# Side-chain changes in a minibinder against an ArnR1-like winged helix-turn-helix protein

The target is an ArnR1-like winged helix-turn-helix domain-containing protein from Candidatus Bathyarchaeota archaeon.

Target sequence: MAVNKSSGNSHRGRLDIISDILEASRRKVRKTQLMYRCNLSFKQVEHYLGFLLERKLLCHVDGDPCTFKITSKGERFLQAYKSLLRLMG

Starting binder sequence: SEEERKKLVKELIKRLKAVRKYDDKKAFEALIKVLKRTAKAFKGTSFGKILEDFAEFLKEVKEL

Here is the predicted structure of the unmutated complex.
């Protein structure tokens, strides 16, 4: 319905959302911090976190189900995506 | 061949732009196909490995 207004890119696709979450999680982050930093609704953040945890691109830290950090698999994905974006110039 | 590699990289860039703009299953499928073809053309290189790994990941992302 409403378009996100926090960035110049108003129609982010799934790859860019995943990339933003992984970037934001290089240091441990809480769910609410991801919502704010990545401009995600509660439903969106739950959806993406479920996917990223299942595929092991993110993991829980400190024994806390609400705190997340990028894994080495997630870092490999992020660097691969960034490499492809560099081809685009 | 070197000419084939150049062609595939150009197509890869085109499909990546399309996925970022349209974000739909057809765009993902086209990108995955090109990633696999390009990885094959770059077999034995680190670039080819990156492309193959990314293609495998995108199979899952398209279902997200």
């Amino acid at each position: 319905m409403a378009v996100n207004k926090s960035s110049g890119n108003s129609h982010r696709g799934r790859l860019d959302i995943i990339s933003d979450i992984l970037e934001a999680s290089r240091r441990k982050v809480r769910k609410t911090q991801l919502m704010y930093r990545c401009n995600l609704s509660f439903k969106q953040v739950e959806h993406y976190l479920g996917f990223l945890l299942e595929r092991k691109l993110l993991c829980h830290v400190d024994g806390d189900p609400c705190t997340f950090k990028i894994t080495s698999k997630g870092e490999r994905f992020l660097q691969a995506y960034k490499s492809l974006l560099r081809l685009m110039g | 061949s070197e000419e084939e590699r150049k062609k595939l990289v150009k197509e890869l860039i085109k499909r990546l732009k399309a996925v970022r703009k349209y974000d739909d299953k057809k765009a993902f499928e086209a990108l995955i196909k090109v990633l696999k073809r390009t990885a094959k053309a770059f077999k034995g290189t680190s670039f080819g490995k990156i492309l193959e790994d990314f293609a495998e990941f995108l199979k899952e992302v398209k279902e997200l």

All structures and binding outcomes described here are computed predictions, not measurements.

## Ile13Phe

Ile13Phe leaves predicted binding about the same. In the binder's first helix, either side chain rests against the target's Leu87 and Met88, so the aromatic ring reaches no new partner. Binder Leu51 gains contact with target Leu84, while Leu16 loses it, and Val19 and Phe28 leave target Leu15. The starting design remains the parent sequence.

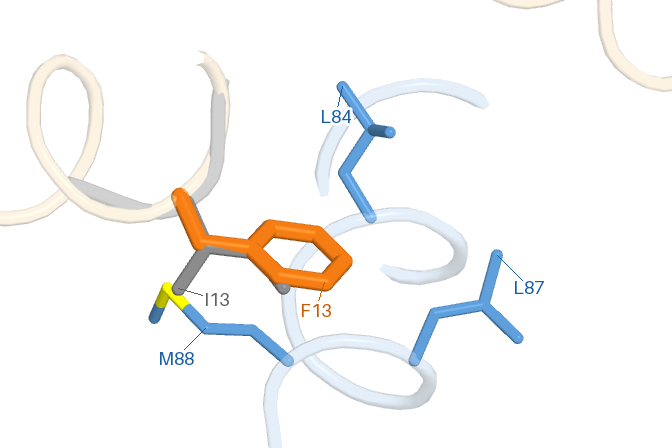
Ile13Phe beside target Leu84, Leu87 and Met88, with the old side chain in gray, the new in orange and target residues in blue. Dashes in these pictures mark polar contacts in a single prediction; the text follows the consensus of the predictions, so the two can differ.

## Leu16Gln/Asp23Met/Asp24Val/Phe57Gly

This mutant underperforms severely in silico and is set aside. No reliable bound arrangement emerges, so only the parent's contacts can be read. There, Leu16 meets target Leu84 and Met88, Phe57 covers target Phe51, Leu57 and Phe77, and loop residue Asp23 holds target Arg14 through a salt bridge and hydrogen bonds. Removing hydrophobic bulk and a charged anchor together is probably more than the interface tolerates.

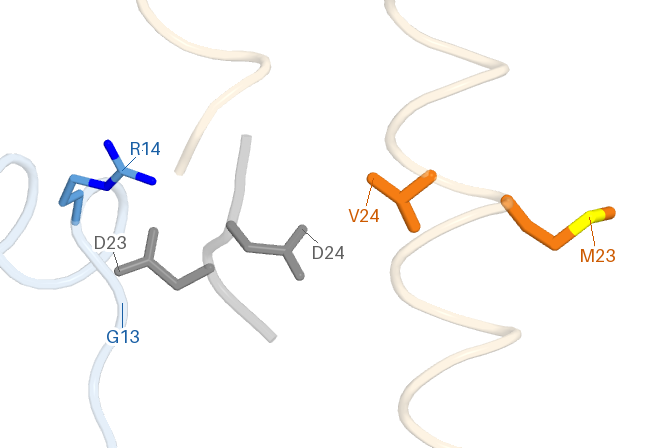
Asp23Met and Asp24Val near target Gly13 and Arg14, with the mutant overlaid on the parent's pose.

## Leu12Arg/Phe54Glu/Glu60Phe/Lys62Trp

These changes are predicted to diminish binding sharply, and none is kept. The complex cannot be placed with confidence. In the parent, Phe54 of the third helix lies against target Phe77, Tyr81 and Leu84, a nonpolar setting where a carboxylate would be costly to bury. Phenylalanine at 60 also cannot keep the salt bridge to target Arg55.

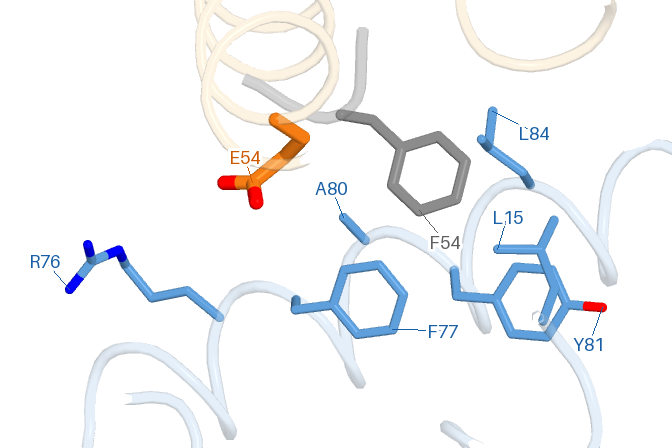
Phe54Glu, superimposed on the parent's pose, among target Leu15, Arg76, Phe77, Ala80, Tyr81 and Leu84.

## Asp24Arg/Glu60Arg/Glu63Ser/Leu64Tyr

In silico, this mutant underperforms the parent sequence, which stays in place. Arg60 still touches target Phe51 and Arg55, but a salt bridge becomes a meeting of like charges. At the binder's C terminus, Tyr64 retains target His47 and Phe51 while giving up Arg14 and Tyr48. Backbone hydrogen bonds from Asp23 and Lys62 to target Arg14 also disappear. Repulsion and a looser hold on Arg14 may both contribute.

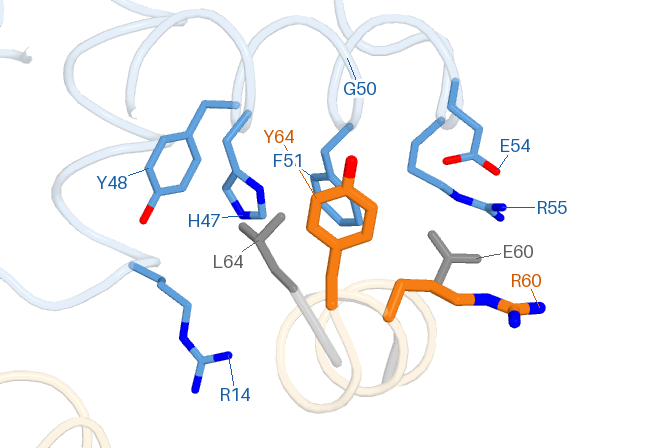
Leu64Tyr and Glu60Arg with target Arg14, His47, Tyr48, Phe51 and Arg55.

## Lys17Asp/Val19Pro/Ile50Val/Phe57Tyr

Predicted binding falls steeply with this combination, which is dropped. Asp17 and Val50 keep their predecessors' partners, target Met88 and Ala80. Tyr57 trades target Phe51 for Lys73, and Pro19 leaves target Leu15. These modest shifts hardly explain the loss. Proline lacks an amide hydrogen and may disturb the first helix, but its effect is not isolated.

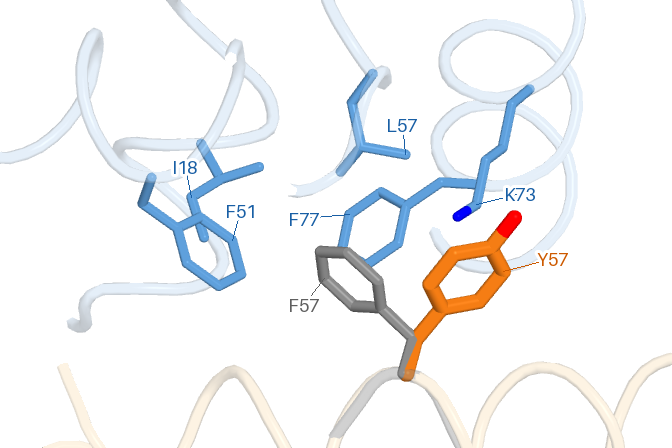
Phe57Tyr amid target Ile18, Phe51, Leu57, Lys73 and Phe77.

## Val19Ala

Val19Ala outperforms the starting design in silico and becomes the parent sequence. Valine touches target Leu15, whereas alanine has no persistent partner; elsewhere, binder Val61 gains packing against target Arg14. Alanine suits a helix better than β-branched valine does, and its small size may let the partners settle together, although the contacts do not establish this.

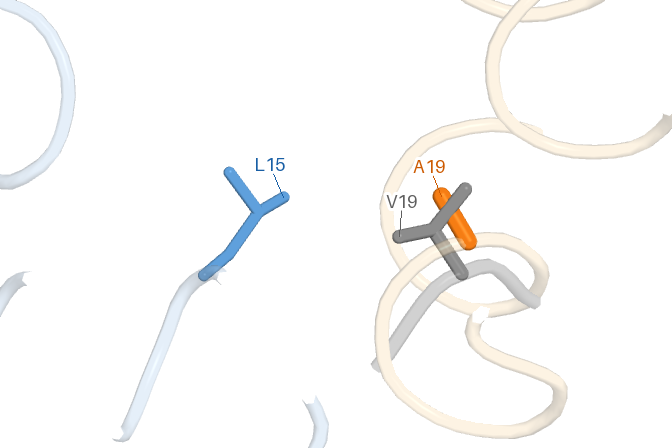
Val19Ala next to target Leu15.

## Leu16Phe/Glu60Asp/Glu63Leu/Leu64Val

This set is predicted to diminish binding greatly and is not retained. Phe16 adds target Tyr81 and Leu85 to its neighbors, Asp60 pairs with target Arg55, and Leu63 makes a backbone hydrogen bond to target Arg14. However, the shorter Val64 loses target His47, Tyr48 and Phe51, and Val61 releases Arg14. The poorer fit of the C terminus may outweigh the additions.

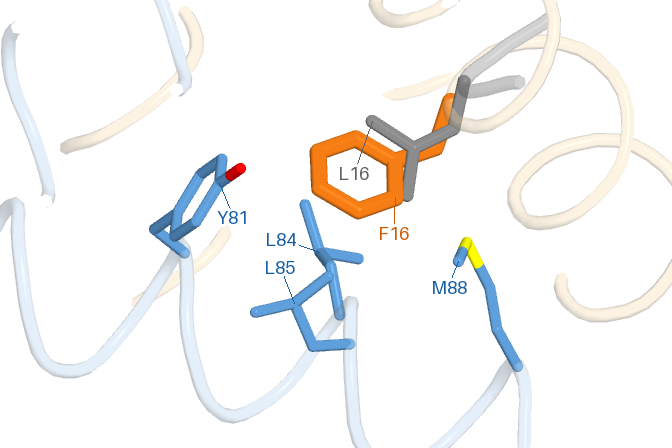
Leu16Phe with target Tyr81, Leu84, Leu85 and Met88.

## Asp23Tyr/Leu35Phe/Phe57Asp/Val61Thr

The mutant falls far short of the parent sequence in silico and is discarded. Tyr23 keeps none of aspartate's links to target Arg14, and the more polar Thr61 loses target Ile18. Asp57 forms salt bridges with target Arg55 and Lys73 but abandons target Leu57, while Phe35 reaches target Leu84. The new ion pairs apparently cannot repay the lost anchor and nonpolar packing.

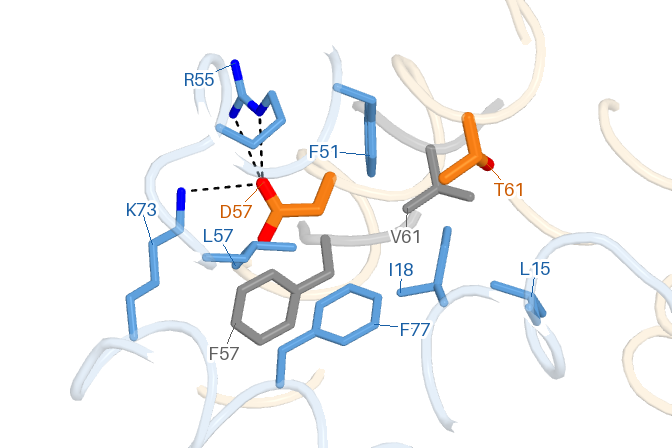
Phe57Asp and Val61Thr near target Ile18, Phe51, Arg55, Leu57, Lys73 and Phe77.

## Arg20Asp/Asp23Gln/Ile50Leu/Val61Tyr

A large loss of binding is predicted here, so the parent sequence stands. Arg20 normally forms a salt bridge with target Asp16 and a hydrogen bond with target Tyr81. With its charge reversed, the residue engages target Arg14 instead, which Gln23 no longer holds. Leu50 adds target Ser83, and Tyr61 loses target Phe51. The whole binder shifts, pulling Leu16 off target Leu84 and Met88, which suggests that the original charge pairs help position it.

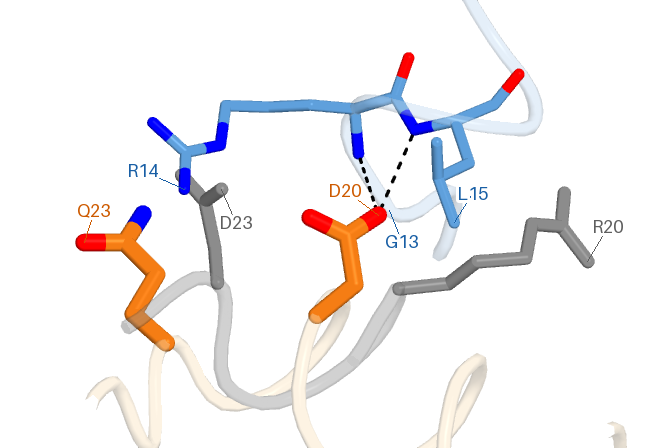
Arg20Asp and Asp23Gln by target Gly13, Arg14 and Leu15, with the parent overlaid on the new pose.

## Asp23Met/Phe28Leu/Phe54Ile/Val61Glu

This mutant underperforms by a wide margin in silico and goes no further. Met23 keeps a backbone hydrogen bond to target Arg14 but cannot form the salt bridge. Leu28, in the second helix, loses target Arg14 and Leu15, and Ile54 misses target Phe77 and Tyr81. Glu61 turns from target Arg14 and Ile18 toward Arg55. The smaller replacements for both phenylalanines probably leave nonpolar surface uncovered.

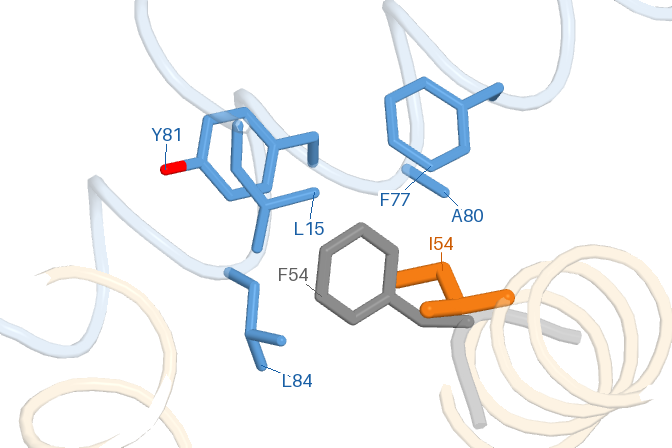
Phe54Ile among target Leu15, Phe77, Ala80, Tyr81 and Leu84.

## Asp53Glu

With Asp53Glu, predicted binding is essentially unchanged. The longer side chain forms a salt bridge with target Arg76, where aspartate has no steady partner. Such a pair may gain little over leaving both charges in water. The parent sequence keeps Asp53.

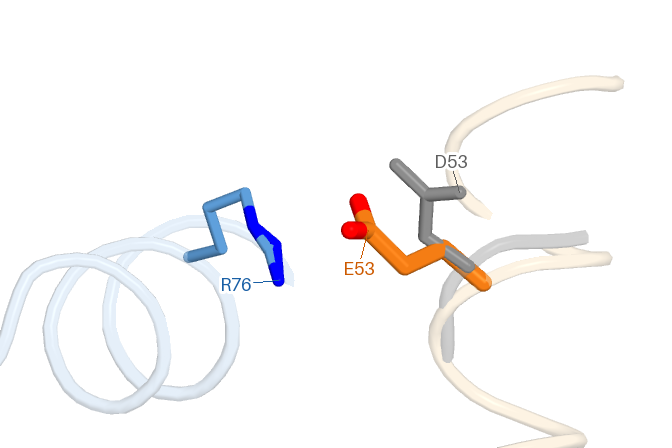
Asp53Glu beside target Arg76.

## Phe47Leu/Leu51Ala/Leu58Ala/Glu63Lys

This mutant performs on a par with the parent sequence in silico and is not adopted. Leu47 only grazes target Leu87, and the other new residues make no lasting target contact. As position 58 leaves target Leu15, binder Phe54 and Val61 take it up, and Ile50 reaches target Leu84. Neighbors thus seem able to compensate for the trimmed side chains.

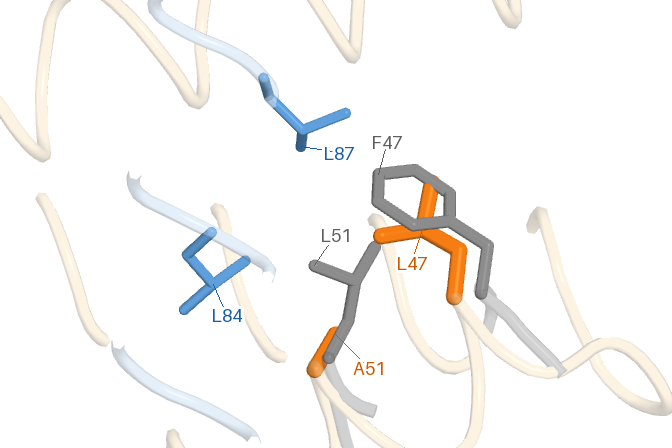
Phe47Leu and Leu51Ala near target Leu84 and Leu87.

## Phe47Leu

On its own, Phe47Leu is likewise neutral in silico. Contact with target Leu87 thins, while binder Leu35 comes against target Leu84. The ring at 47 appears dispensable, although the parent sequence retains it.

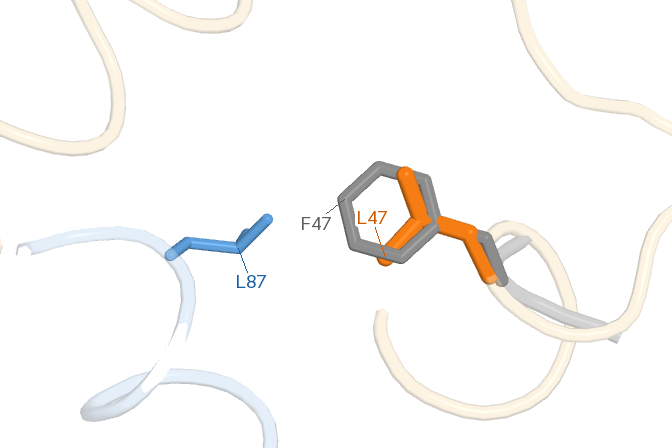
Phe47Leu next to target Leu87.

## Leu16Arg/Leu35Met/Leu51Tyr/Phe54Tyr

Together these changes are predicted to diminish binding heavily, and they are left behind. Arg16 loses target Met88 and brings a charge among target Tyr81, Leu84 and Leu85. Tyr54 loses target Phe77, and bulky Tyr51 moves against target Leu84 and Leu87, while binder Ile13 leaves Leu87. Crowding and added polarity on this hydrophobic face are plausible causes.

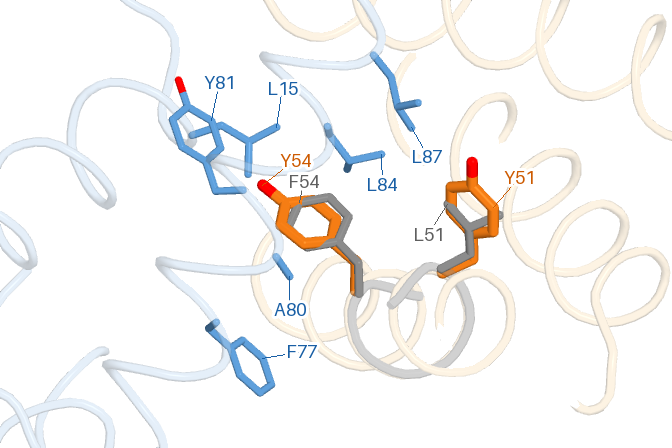
Phe54Tyr and Leu51Tyr with target Leu15, Phe77, Ala80, Tyr81, Leu84 and Leu87.

## Lys17Arg/Leu51Ala/Lys62Met/Leu64Met

This combination is predicted to boost binding and becomes the new parent sequence. Arg17 still rests on target Met88, and Met64 keeps target Arg14, His47, Tyr48 and Phe51. Met62 loses a backbone hydrogen bond to Arg14, and Ala51 has no steady partner. The gains lie elsewhere: binder Leu16, Ile50 and Phe54 reach target Leu85, Leu84 and Leu15, respectively. The helices may seat more closely, but no single change can be credited, and Leu51Ala also appears in an earlier neutral mutant.

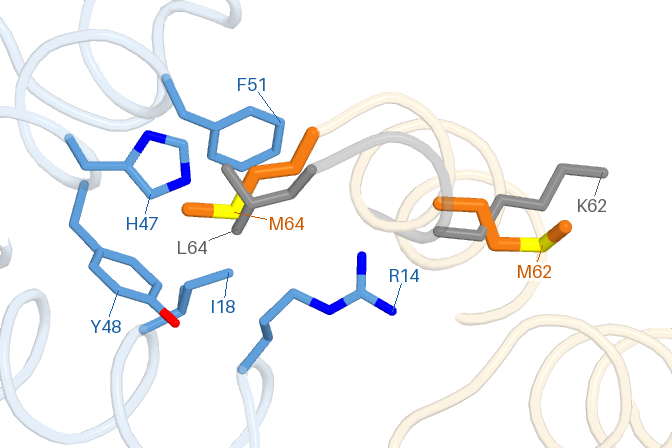
Leu64Met and Lys62Met near target Arg14, Ile18, His47, Tyr48 and Phe51.

## Leu12Phe

Leu12Phe underperforms in silico, so leucine stays. The ring adds target Leu84 to the existing contact with Leu87, but binder Leu16, Ile50 and Phe54 lose target Leu85, Ser83 and Ala80, respectively. Extra bulk in the first helix may prop its neighbors away from the surface.

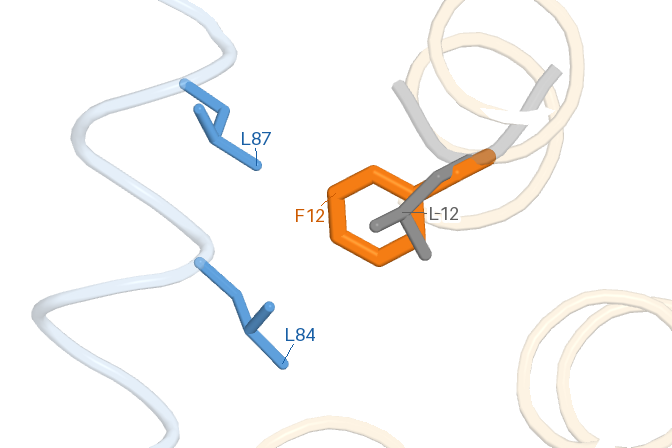
Leu12Phe against target Leu84 and Leu87.

## Arg20Lys

Predicted binding holds steady with Arg20Lys. Lysine preserves the salt bridge to target Asp16, the hydrogen bond to target Tyr81 and the contact with target Leu85. Either long, positive side chain seems to serve, and Arg20 is kept.

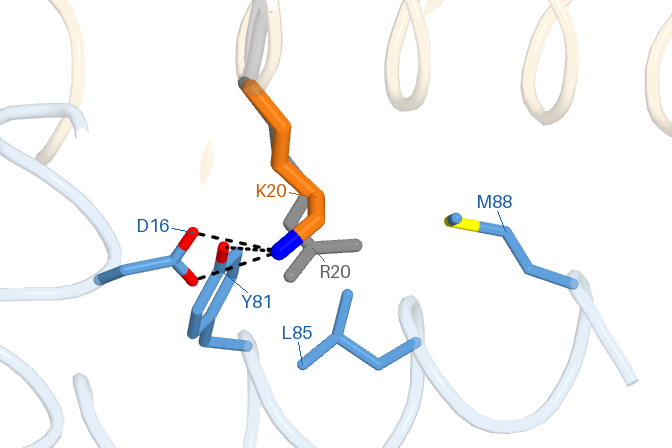
Arg20Lys with target Asp16, Tyr81, Leu85 and Met88.

## Leu16Ile

Leu16Ile roughly matches the parent sequence in silico and is not carried forward. Isoleucine keeps target Leu84 and Met88 but loses Leu85, while binder Asp53 pairs with target Arg76. A similarly sized aliphatic residue appears adequate here.

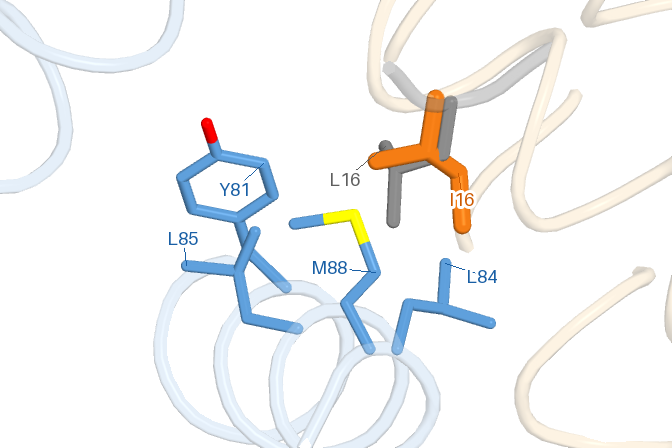
Leu16Ile beside target Tyr81, Leu84, Leu85 and Met88.

## What the target asks of a binder

The best design carries Lys17Arg/Val19Ala/Leu51Ala/Lys62Met/Leu64Met and outperforms the starting design in silico, with a confidently modelled interface.

Final binder sequence: SEEERKKLVKELIKRLRAARKYDDKKAFEALIKVLKRTAKAFKGTSFGKIAEDFAEFLKEVMEM

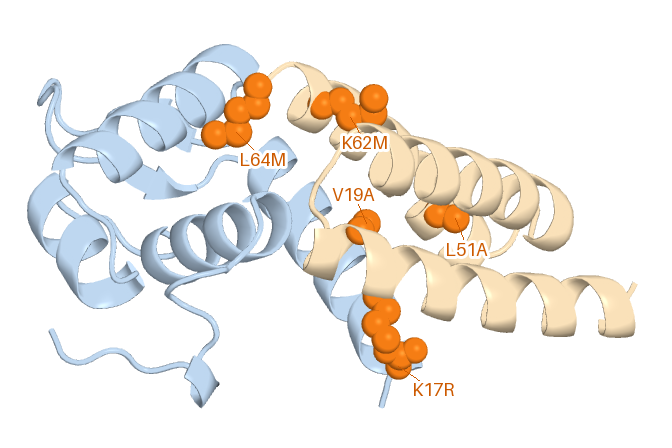
The final complex, with the target in pale blue, the binder in pale orange and side chains that differ from the start as orange spheres.

The predictions favor close nonpolar packing along the target helix running from Phe77 to Met88. The binder supplies this through aliphatic residues at 12, 13, 16 and 50 and phenylalanines at 54 and 57, with some latitude at 13, 16 and 47. Small alanine is favored at 19 and accepted at 51. At the binder's C terminus, Val61 meets target Leu15, Ile18 and Phe51, and leucine or methionine at 64 spans target Arg14, His47, Tyr48 and Phe51.

Around this packing, the favored designs keep complementary charges: binder Asp23 for target Arg14, arginine or lysine at 20 for target Asp16, and Glu60 for target Arg55. The predictions argue against reversing or removing these charges, burying polar groups in the hydrophobic face, shortening residue 64 or enlarging residue 12. Only the last is tested alone; the other cautions are inferred from combined changes.